Researcher: The binder covers a patch of helices and neighbouring strands, rich in lysine and arginine, on bacterial large ribosomal subunit protein bL17.

The target sequence is: MLHRKKGRKFGRKRDQHKALLKSMARSLILHEKIKTTHAKAKELAPYVEKLITRAKKNNLQAHRMIARVLDDKPRKKLVNEITKKYDKRQGGYTRITRLGARKSDSAQMAIIEFV

The starting minibinder, 78 residues long, is: DPNVIEIEEVFARADERLRARGLSSLQEFFERMFNVPESSYPAAAAASGGGSLSAADAKRIVRLFYEALDEAEEELEQ

Structure prediction before any mutation:
Amino acid sequence: MLHRKKGRKFGRKRDQHKALLKSMARSLILHEKIKTTHAKAKELAPYVEKLITRAKKNNLQAHRMIARVLDDKPRKKLVNEITKKYDKRQGGYTRITRLGARKSDSAQMAIIEFV
Amino acid sequence: DPNVIEIEEVFARADERLRARGLSSLQEFFERMFNVPESSYPAAAAASGGGSLSAADAKRIVRLFYEALDEAEEELEQ
Repeated sequence: MLHRKKGRKFGRKRDQHKALLKSMARSLILHEKIKTTHAKAKELAPYVEKLITRAKKNNLQAHRMIARVLDDKPRKKLVNEITKKYDKRQGGYTRITRLGARKSDSAQMAIIEFV
Repeated sequence: DPNVIEIEEVFARADERLRARGLSSLQEFFERMFNVPESSYPAAAAASGGGSLSAADAKRIVRLFYEALDEAEEELEQ
């Protein structure tokens, strides 16, 4: 029997959350501006900003970490294009703009974009 | 900007495409990946989905997932 009793449910929820964040980060990097719920935008911002901070270090460990998170197309865009805009900036790479409630379900919507 | 892509619509359209190809929904796909390290996602995308999954099959399934996302985004940009 696999010994997955302790911590199994905690790891499962965290892994599902990380997979969702990876997919949202991918779309943000490819389009540089996306619309989503305010709650998701708030979670996505620090996740993506950590990727940029890692990419700025430009070392082997950073490249390996980014390759685990992003497939080639968004990874190349992040490293070669997006990160270069923030060479002199330390943090605050994204902005969230509230849009109010969506009519269909009253969810609070927002735009997240690179500054 | 009215042309800003809404991520929830992207995921909904990608989900329809995955279901049309006989794959699990996007959410079920993520749930099946929960025991897999992040670095192994391409290799184990559907490891719990019906028995052993080869590395090649996992890469194919992850590629189909990203294709569904890309196609959904293209539809919304029109």

Modeller: Every structure and outcome here is a model's prediction, untested by experiment. Each trial alters the best binder so far, which we call the parent sequence.

Researcher: Does serine 39 to lysine make a weaker or stronger partner?

Modeller: Apparently neither, by prediction, so the parent sequence stays. Neither residue at this third-helix position keeps steady contact with the target.

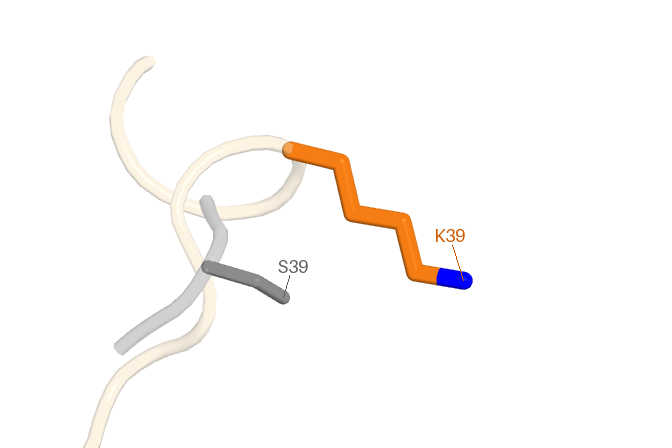
Serine 39 to lysine, with no target residue near enough to draw; close-ups show old side chains gray, new ones orange and target residues blue. Only one of the repeated predictions is pictured each time, with dashes for its possible hydrogen bonds; the text follows the consensus of the predictions, so the two can differ.

Researcher: Is isoleucine 7 to methionine, with tyrosine 66 to lysine, better, worse or the same?

Modeller: About the same in the model, and neither is kept. Met7, in the first helix, adds contact with target Ser27 and Ile34. Lys66, in the fourth, loses target Arg26 and only grazes Asp71. The effects may cancel.

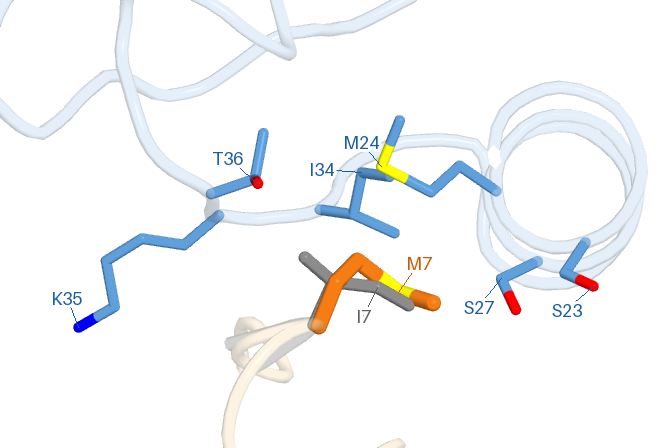
Isoleucine 7 to methionine, with target Met24, Ser27, Ile34 and Thr36.

Researcher: Which way does phenylalanine 34 to leucine move binding?

Modeller: Upward, in the prediction, making this the parent sequence. This loop residue trades contact with target Asp15 for a backbone hydrogen bond to target Lys22, and binder Ile5 gains target Ile34. The smaller side chain may let the loop settle better.

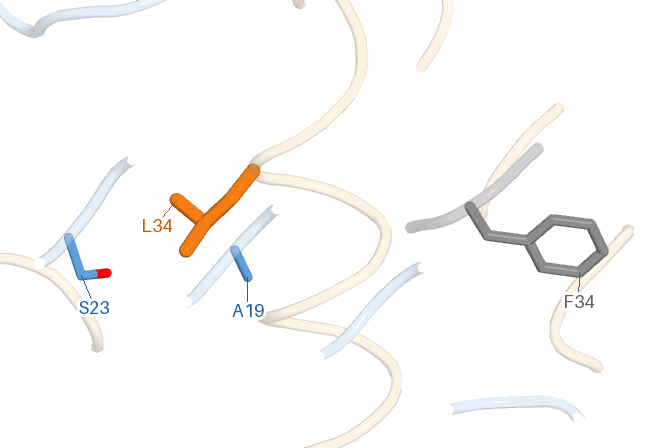
Phenylalanine 34 to leucine, with target Ala19 and Ser23.

Researcher: What is the likely effect of arginine 19 to aspartate?

Modeller: A large predicted loss, with no reliable placement on the target, so it is dropped. Arg19 has no steady target contact to explain this. Aspartate may destabilize the binder's first helix.

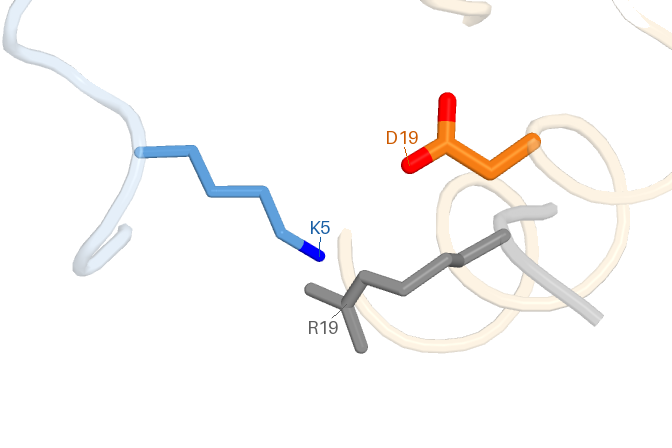
Arginine 19 to aspartate, with target Lys5.

Researcher: Is the complex more or less stable with glutamate 6 to aspartate, alanine 12 to aspartate, glutamate 28 to alanine and tyrosine 66 to phenylalanine?

Modeller: Less stable, as modelled, and none is kept. Asp6, in the opening loop, loses target Met109 and the salt bridge to Arg102, while Phe66 loses target Asp71. Positions 12 and 28 make no steady contact. This trial cannot apportion the blame.

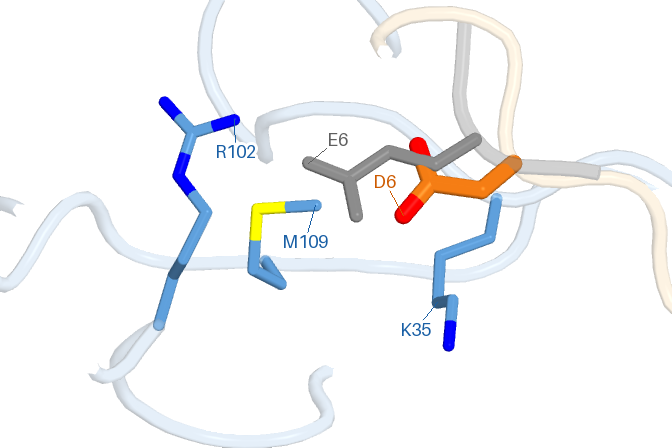
Glutamate 6 to aspartate, with target Lys35, Arg102 and Met109.

Researcher: Does aspartate 70 to tryptophan make a weaker or stronger partner?

Modeller: Far weaker, the model suggests, and it is discarded. Asp70, in the fourth helix, forms a salt bridge with target Arg26. A bulky neutral ring cannot supply that charge, and the binder's position becomes uncertain.

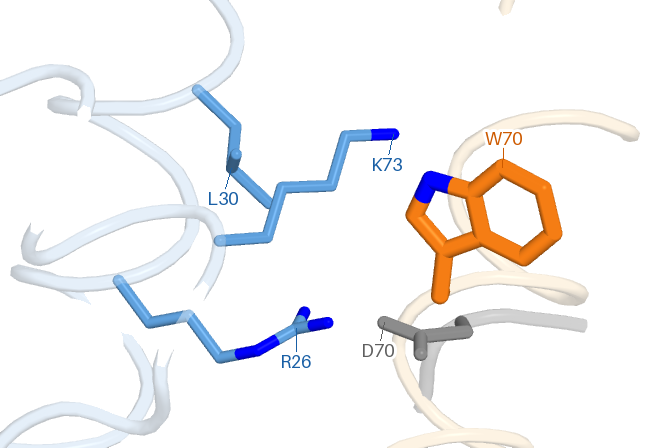
Aspartate 70 to tryptophan, with target Arg26, Leu30 and Lys73.

Researcher: Is isoleucine 5 to valine better, worse or the same?

Modeller: Predicted to be worse, so Ile5 stays. Valine keeps this loop's backbone hydrogen bond to target Lys35 but, being a carbon smaller, seems unable to reach target His31 and Ile34.

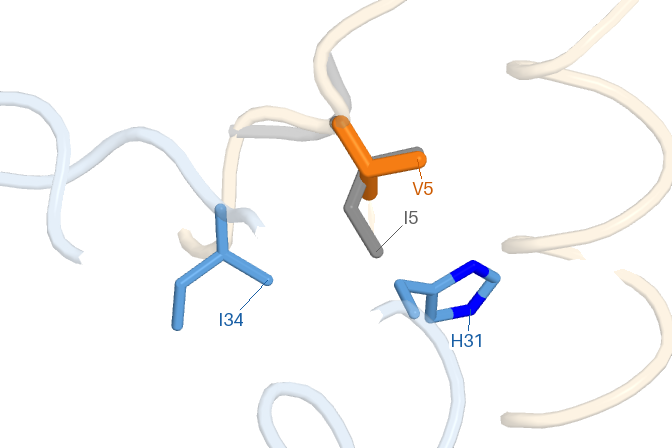
Isoleucine 5 to valine, with target His31 and Ile34.

Researcher: In which direction does isoleucine 7 to leucine shift binding?

Modeller: Downward, as computed, so Ile7 stays. Leucine retains target Met24, Thr36 and the backbone bond to Lys35, and even adds Ile34. The contacts do not explain the loss.

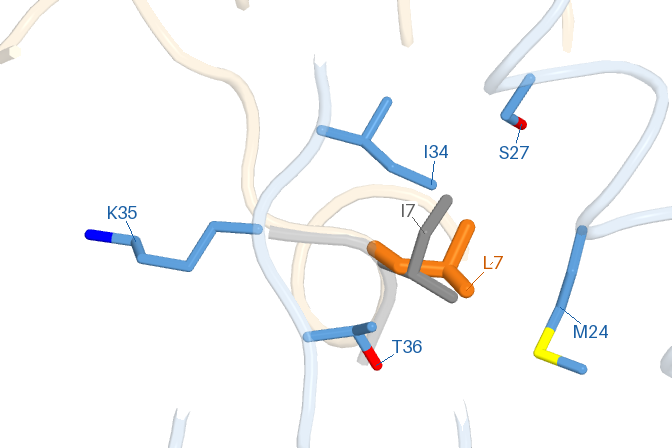
Isoleucine 7 to leucine, with target Met24, Ile34, Lys35 and Thr36.

Researcher: What should we expect from aspartate 1 to glutamine, isoleucine 5 to aspartate, arginine 19 to glutamate and leucine 34 to phenylalanine?

Modeller: A large predicted loss, with no dependable binding position; all are dropped. The set removes Asp1's salt bridge to target Lys33, puts charge at hydrophobic position 5, makes position 19 acidic and undoes the earlier gain at 34. Any could contribute.

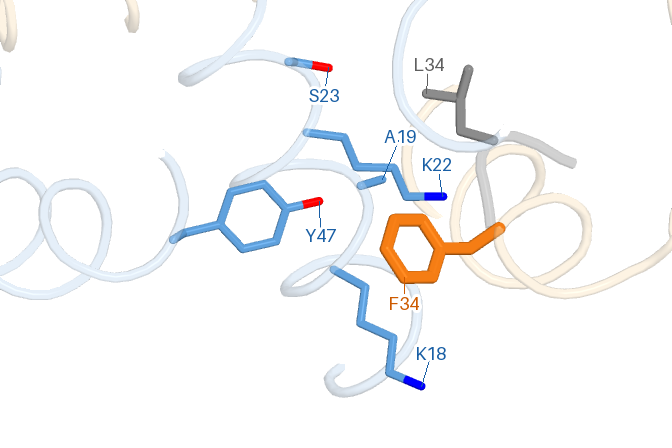
Leucine 34 to phenylalanine, with target Lys18, Ala19, Lys22 and Ser23.

Researcher: Would aspartate 70 to histidine make the complex more or less stable?

Modeller: Much less stable, by prediction, so Asp70 stays. Again the binder cannot be placed reliably. Histidine, like tryptophan, adds a ring and removes the negative charge facing target Arg26, suggesting that this salt bridge matters.

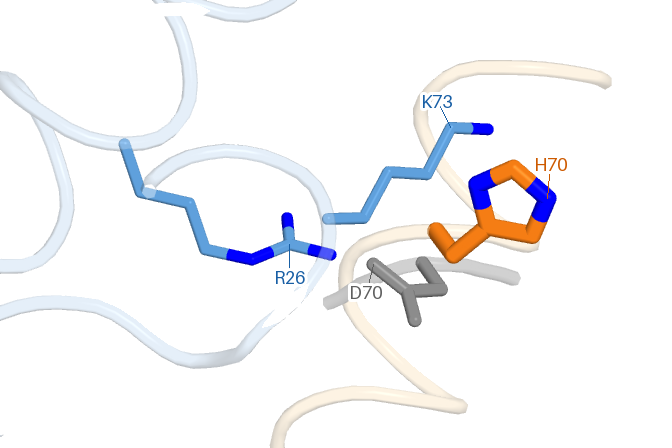
Aspartate 70 to histidine, with target Arg26 and Lys73.

Researcher: Is the binder a weaker or stronger partner with glutamate 8 to aspartate, glutamate 31 to arginine, asparagine 35 to phenylalanine and tyrosine 66 to phenylalanine?

Modeller: Much weaker, the model suggests, with no settled arrangement, and none is kept. In the parent sequence, Glu8 bonds with target Thr36 and Lys40, Glu31 touches target Gln16 and Ala19, and Asn35 hydrogen-bonds to target Asp15's backbone. No single replacement can be blamed.

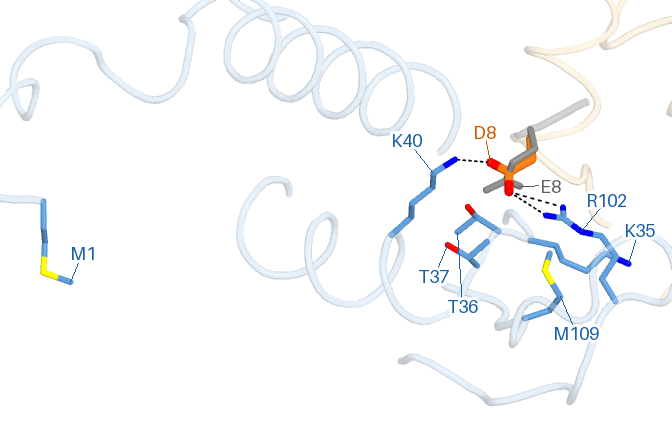
Glutamate 8 to aspartate, with target Thr36, Lys40 and Arg102.

Researcher: How does the variant with phenylalanine 11 to histidine, glutamate 28 to aspartate, leucine 69 to serine and aspartate 70 to glutamate compare?

Modeller: Worse in the prediction, so the parent sequence stands. His11, in the first helix, hydrogen-bonds to target Ser23 but loses Leu20 and Met24. Ser69 loses a light touch on target Arg26, and position 28 still makes no steady contact. Glu70 bridges target Arg26 and Lys73, which does not rescue the set.

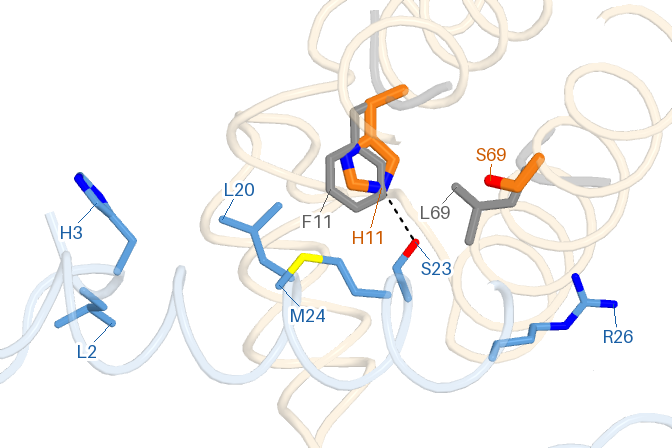
Phenylalanine 11 to histidine and leucine 69 to serine, with target Leu20, Ser23, Met24 and Arg26.

Researcher: Which way does glutamate 6 to aspartate alone move binding?

Modeller: Downward, as modelled, so Glu6 stays. Aspartate still touches target Lys35, but loses Met109 and the Arg102 salt bridge, and the binder shifts. The charge is unchanged, so reach is the likely issue.

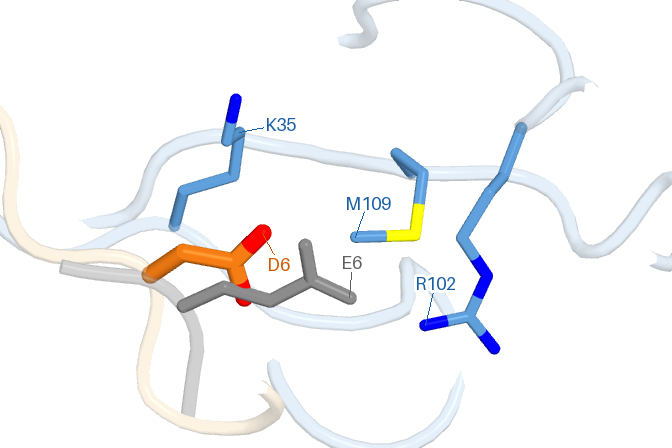
Glutamate 6 to aspartate, with target Lys35, Arg102 and Met109.

Researcher: What is the likely effect of phenylalanine 11 to arginine with tyrosine 66 to phenylalanine?

Modeller: A large predicted gain, and both enter the parent sequence. Arg11 lies against target Leu20 and hydrogen-bonds to Ser23, while Phe66 keeps target Arg26 and Asp71. Binder Phe30 and Met33 now engage target Lys22, and binder Glu38 reaches target Asp71. The broader fit may explain the gain, but neither replacement earns sole credit.

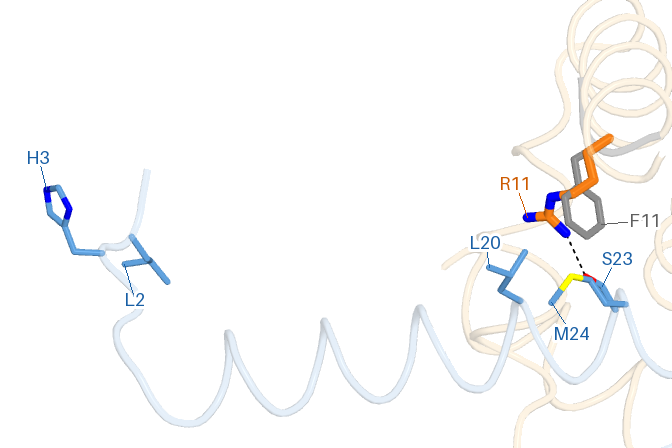
Phenylalanine 11 to arginine, with target Leu20, Ser23 and Met24.

Researcher: Is the complex more or less stable with glutamine 27 to leucine?

Modeller: More stable, as computed, and it is carried forward. This second-helix residue trades a hydrogen bond to target Gln16's backbone for hydrophobic contact with target Leu20. That apparently outweighs some costs: binder Arg11 leaves target Leu20 and Ser23 for the like-charged Lys40, and binder Glu31 nears the like-charged target Asp15.

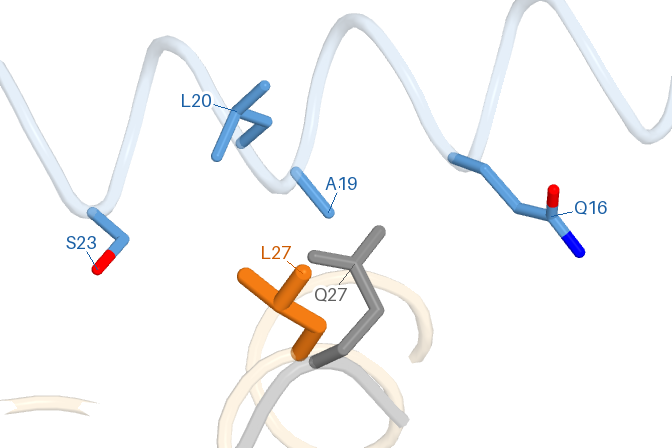
Glutamine 27 to leucine, with target Gln16, Ala19 and Leu20.

Researcher: Do glutamate 8 to threonine, arginine 11 to glutamine, phenylalanine 66 to tryptophan and glutamate 73 to aspartate make a weaker or stronger partner?

Modeller: Far weaker, by prediction, with no trustworthy placement; all are dropped. Thr8 cannot form a salt bridge with target Lys40, and the shorter Asp73 may miss Glu73's hydrogen bonds to target Ser27 and His31. The individual effects remain unresolved.

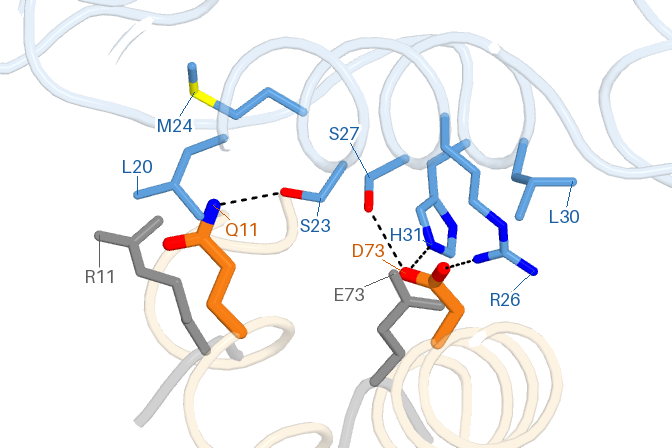
Glutamate 73 to aspartate and arginine 11 to glutamine, with target Leu20, Ser23, Ser27 and His31.

Researcher: Is glutamate 31 to serine better, worse or the same?

Modeller: Far worse in the model, so the parent sequence stands. Serine removes a second-helix charge beside target Asp15, which ought to help, but only brushes Asp15, Gln16 and Ala19. The looser contact hardly explains so large a loss.

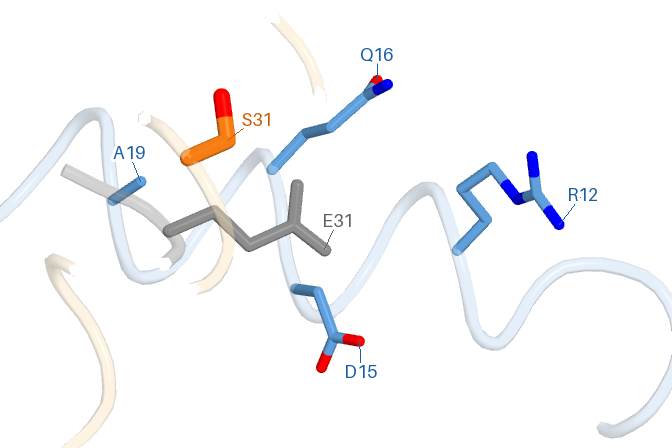
Glutamate 31 to serine, with target Asp15, Gln16 and Ala19.

Researcher: In which direction does serine 25 to threonine shift binding?

Modeller: Sharply downward, as predicted, so Ser25 stays. Neither residue steadily contacts the target. Binder Tyr41 loses its hydrogen bond to target Lys22, although binder Glu8 gains a salt bridge to target Arg102. Threonine's branch may disturb this loop and the neighbouring helix.

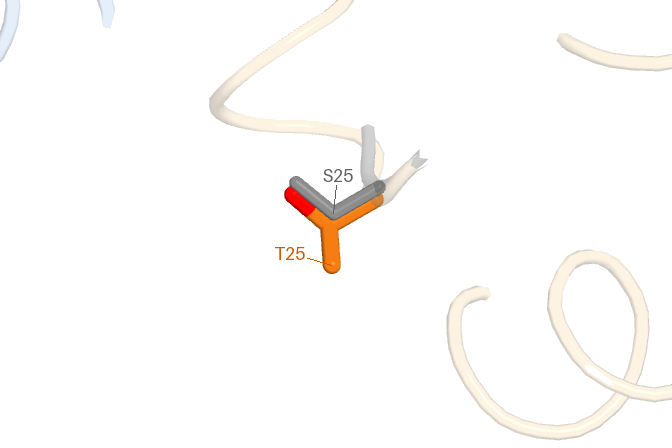
Serine 25 to threonine, with no target residue near enough to draw.

Researcher: What should we expect from aspartate 1 to glycine, arginine 11 to isoleucine, glutamate 31 to serine and arginine 60 to glutamate?

Modeller: A predicted gain, and all are kept. Ile11 removes the positive charge near target Lys40 and lightly touches Leu20 and Ser23. Ser31 now rests against target Asp15, and binder Glu8 gains a salt bridge to target Arg102. Gly1 and Glu60 make no steady contact. Relieved repulsion may help, but Ser31 alone fares badly, so its effect seems to depend on the other replacements.

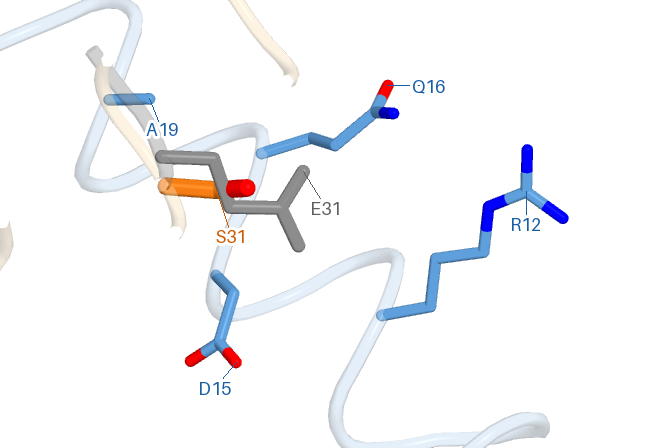
Glutamate 31 to serine, with target Arg12, Asp15, Gln16 and Ala19.

Researcher: Which design comes out best overall?

Modeller: That last variant, predicted to bind far better than the start, with a confidently modelled interface. It carries Gly1, Ile11, Leu27, Ser31, Leu34, Glu60 and Phe66.

Its sequence is: GPNVIEIEEVIARADERLRARGLSSLLEFFSRMLNVPESSYPAAAAASGGGSLSAADAKEIVRLFFEALDEAEEELEQ

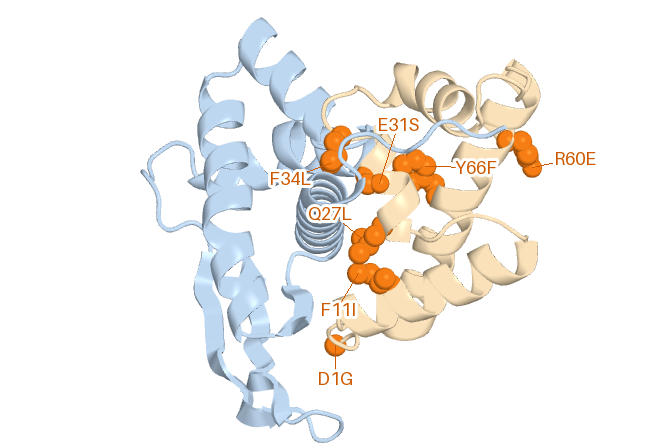
The final complex, with the target pale blue, the binder pale orange and side chains that differ from the start as orange spheres.

Researcher: What does this target want from a binder?

Modeller: The predictions favor backbone pairing with target Lys35, through isoleucines at binder positions 5 and 7. They favor acids facing the target's basic residues: the long Glu6 at Arg102, Glu8 at Lys40 and Arg102, and Asp70 at Arg26. Binder Glu73 and Glu77 add hydrogen bonds to target His31, though neither is varied alone.

Along the target helix from Asp15 to Ser23, they favor hydrophobic side chains: the binder's Leu27, Phe30 and Leu34. Binder Phe66 covers target Arg26 and Asp71, while position 11 accepts quite different residues.

They disfavor shortening positions 5 or 6, leucine at 7, rings at 70, and serine at 31 on its own. Aspartate at 19 and threonine at 25 are also best avoided, even though those positions make no steady contact with the target.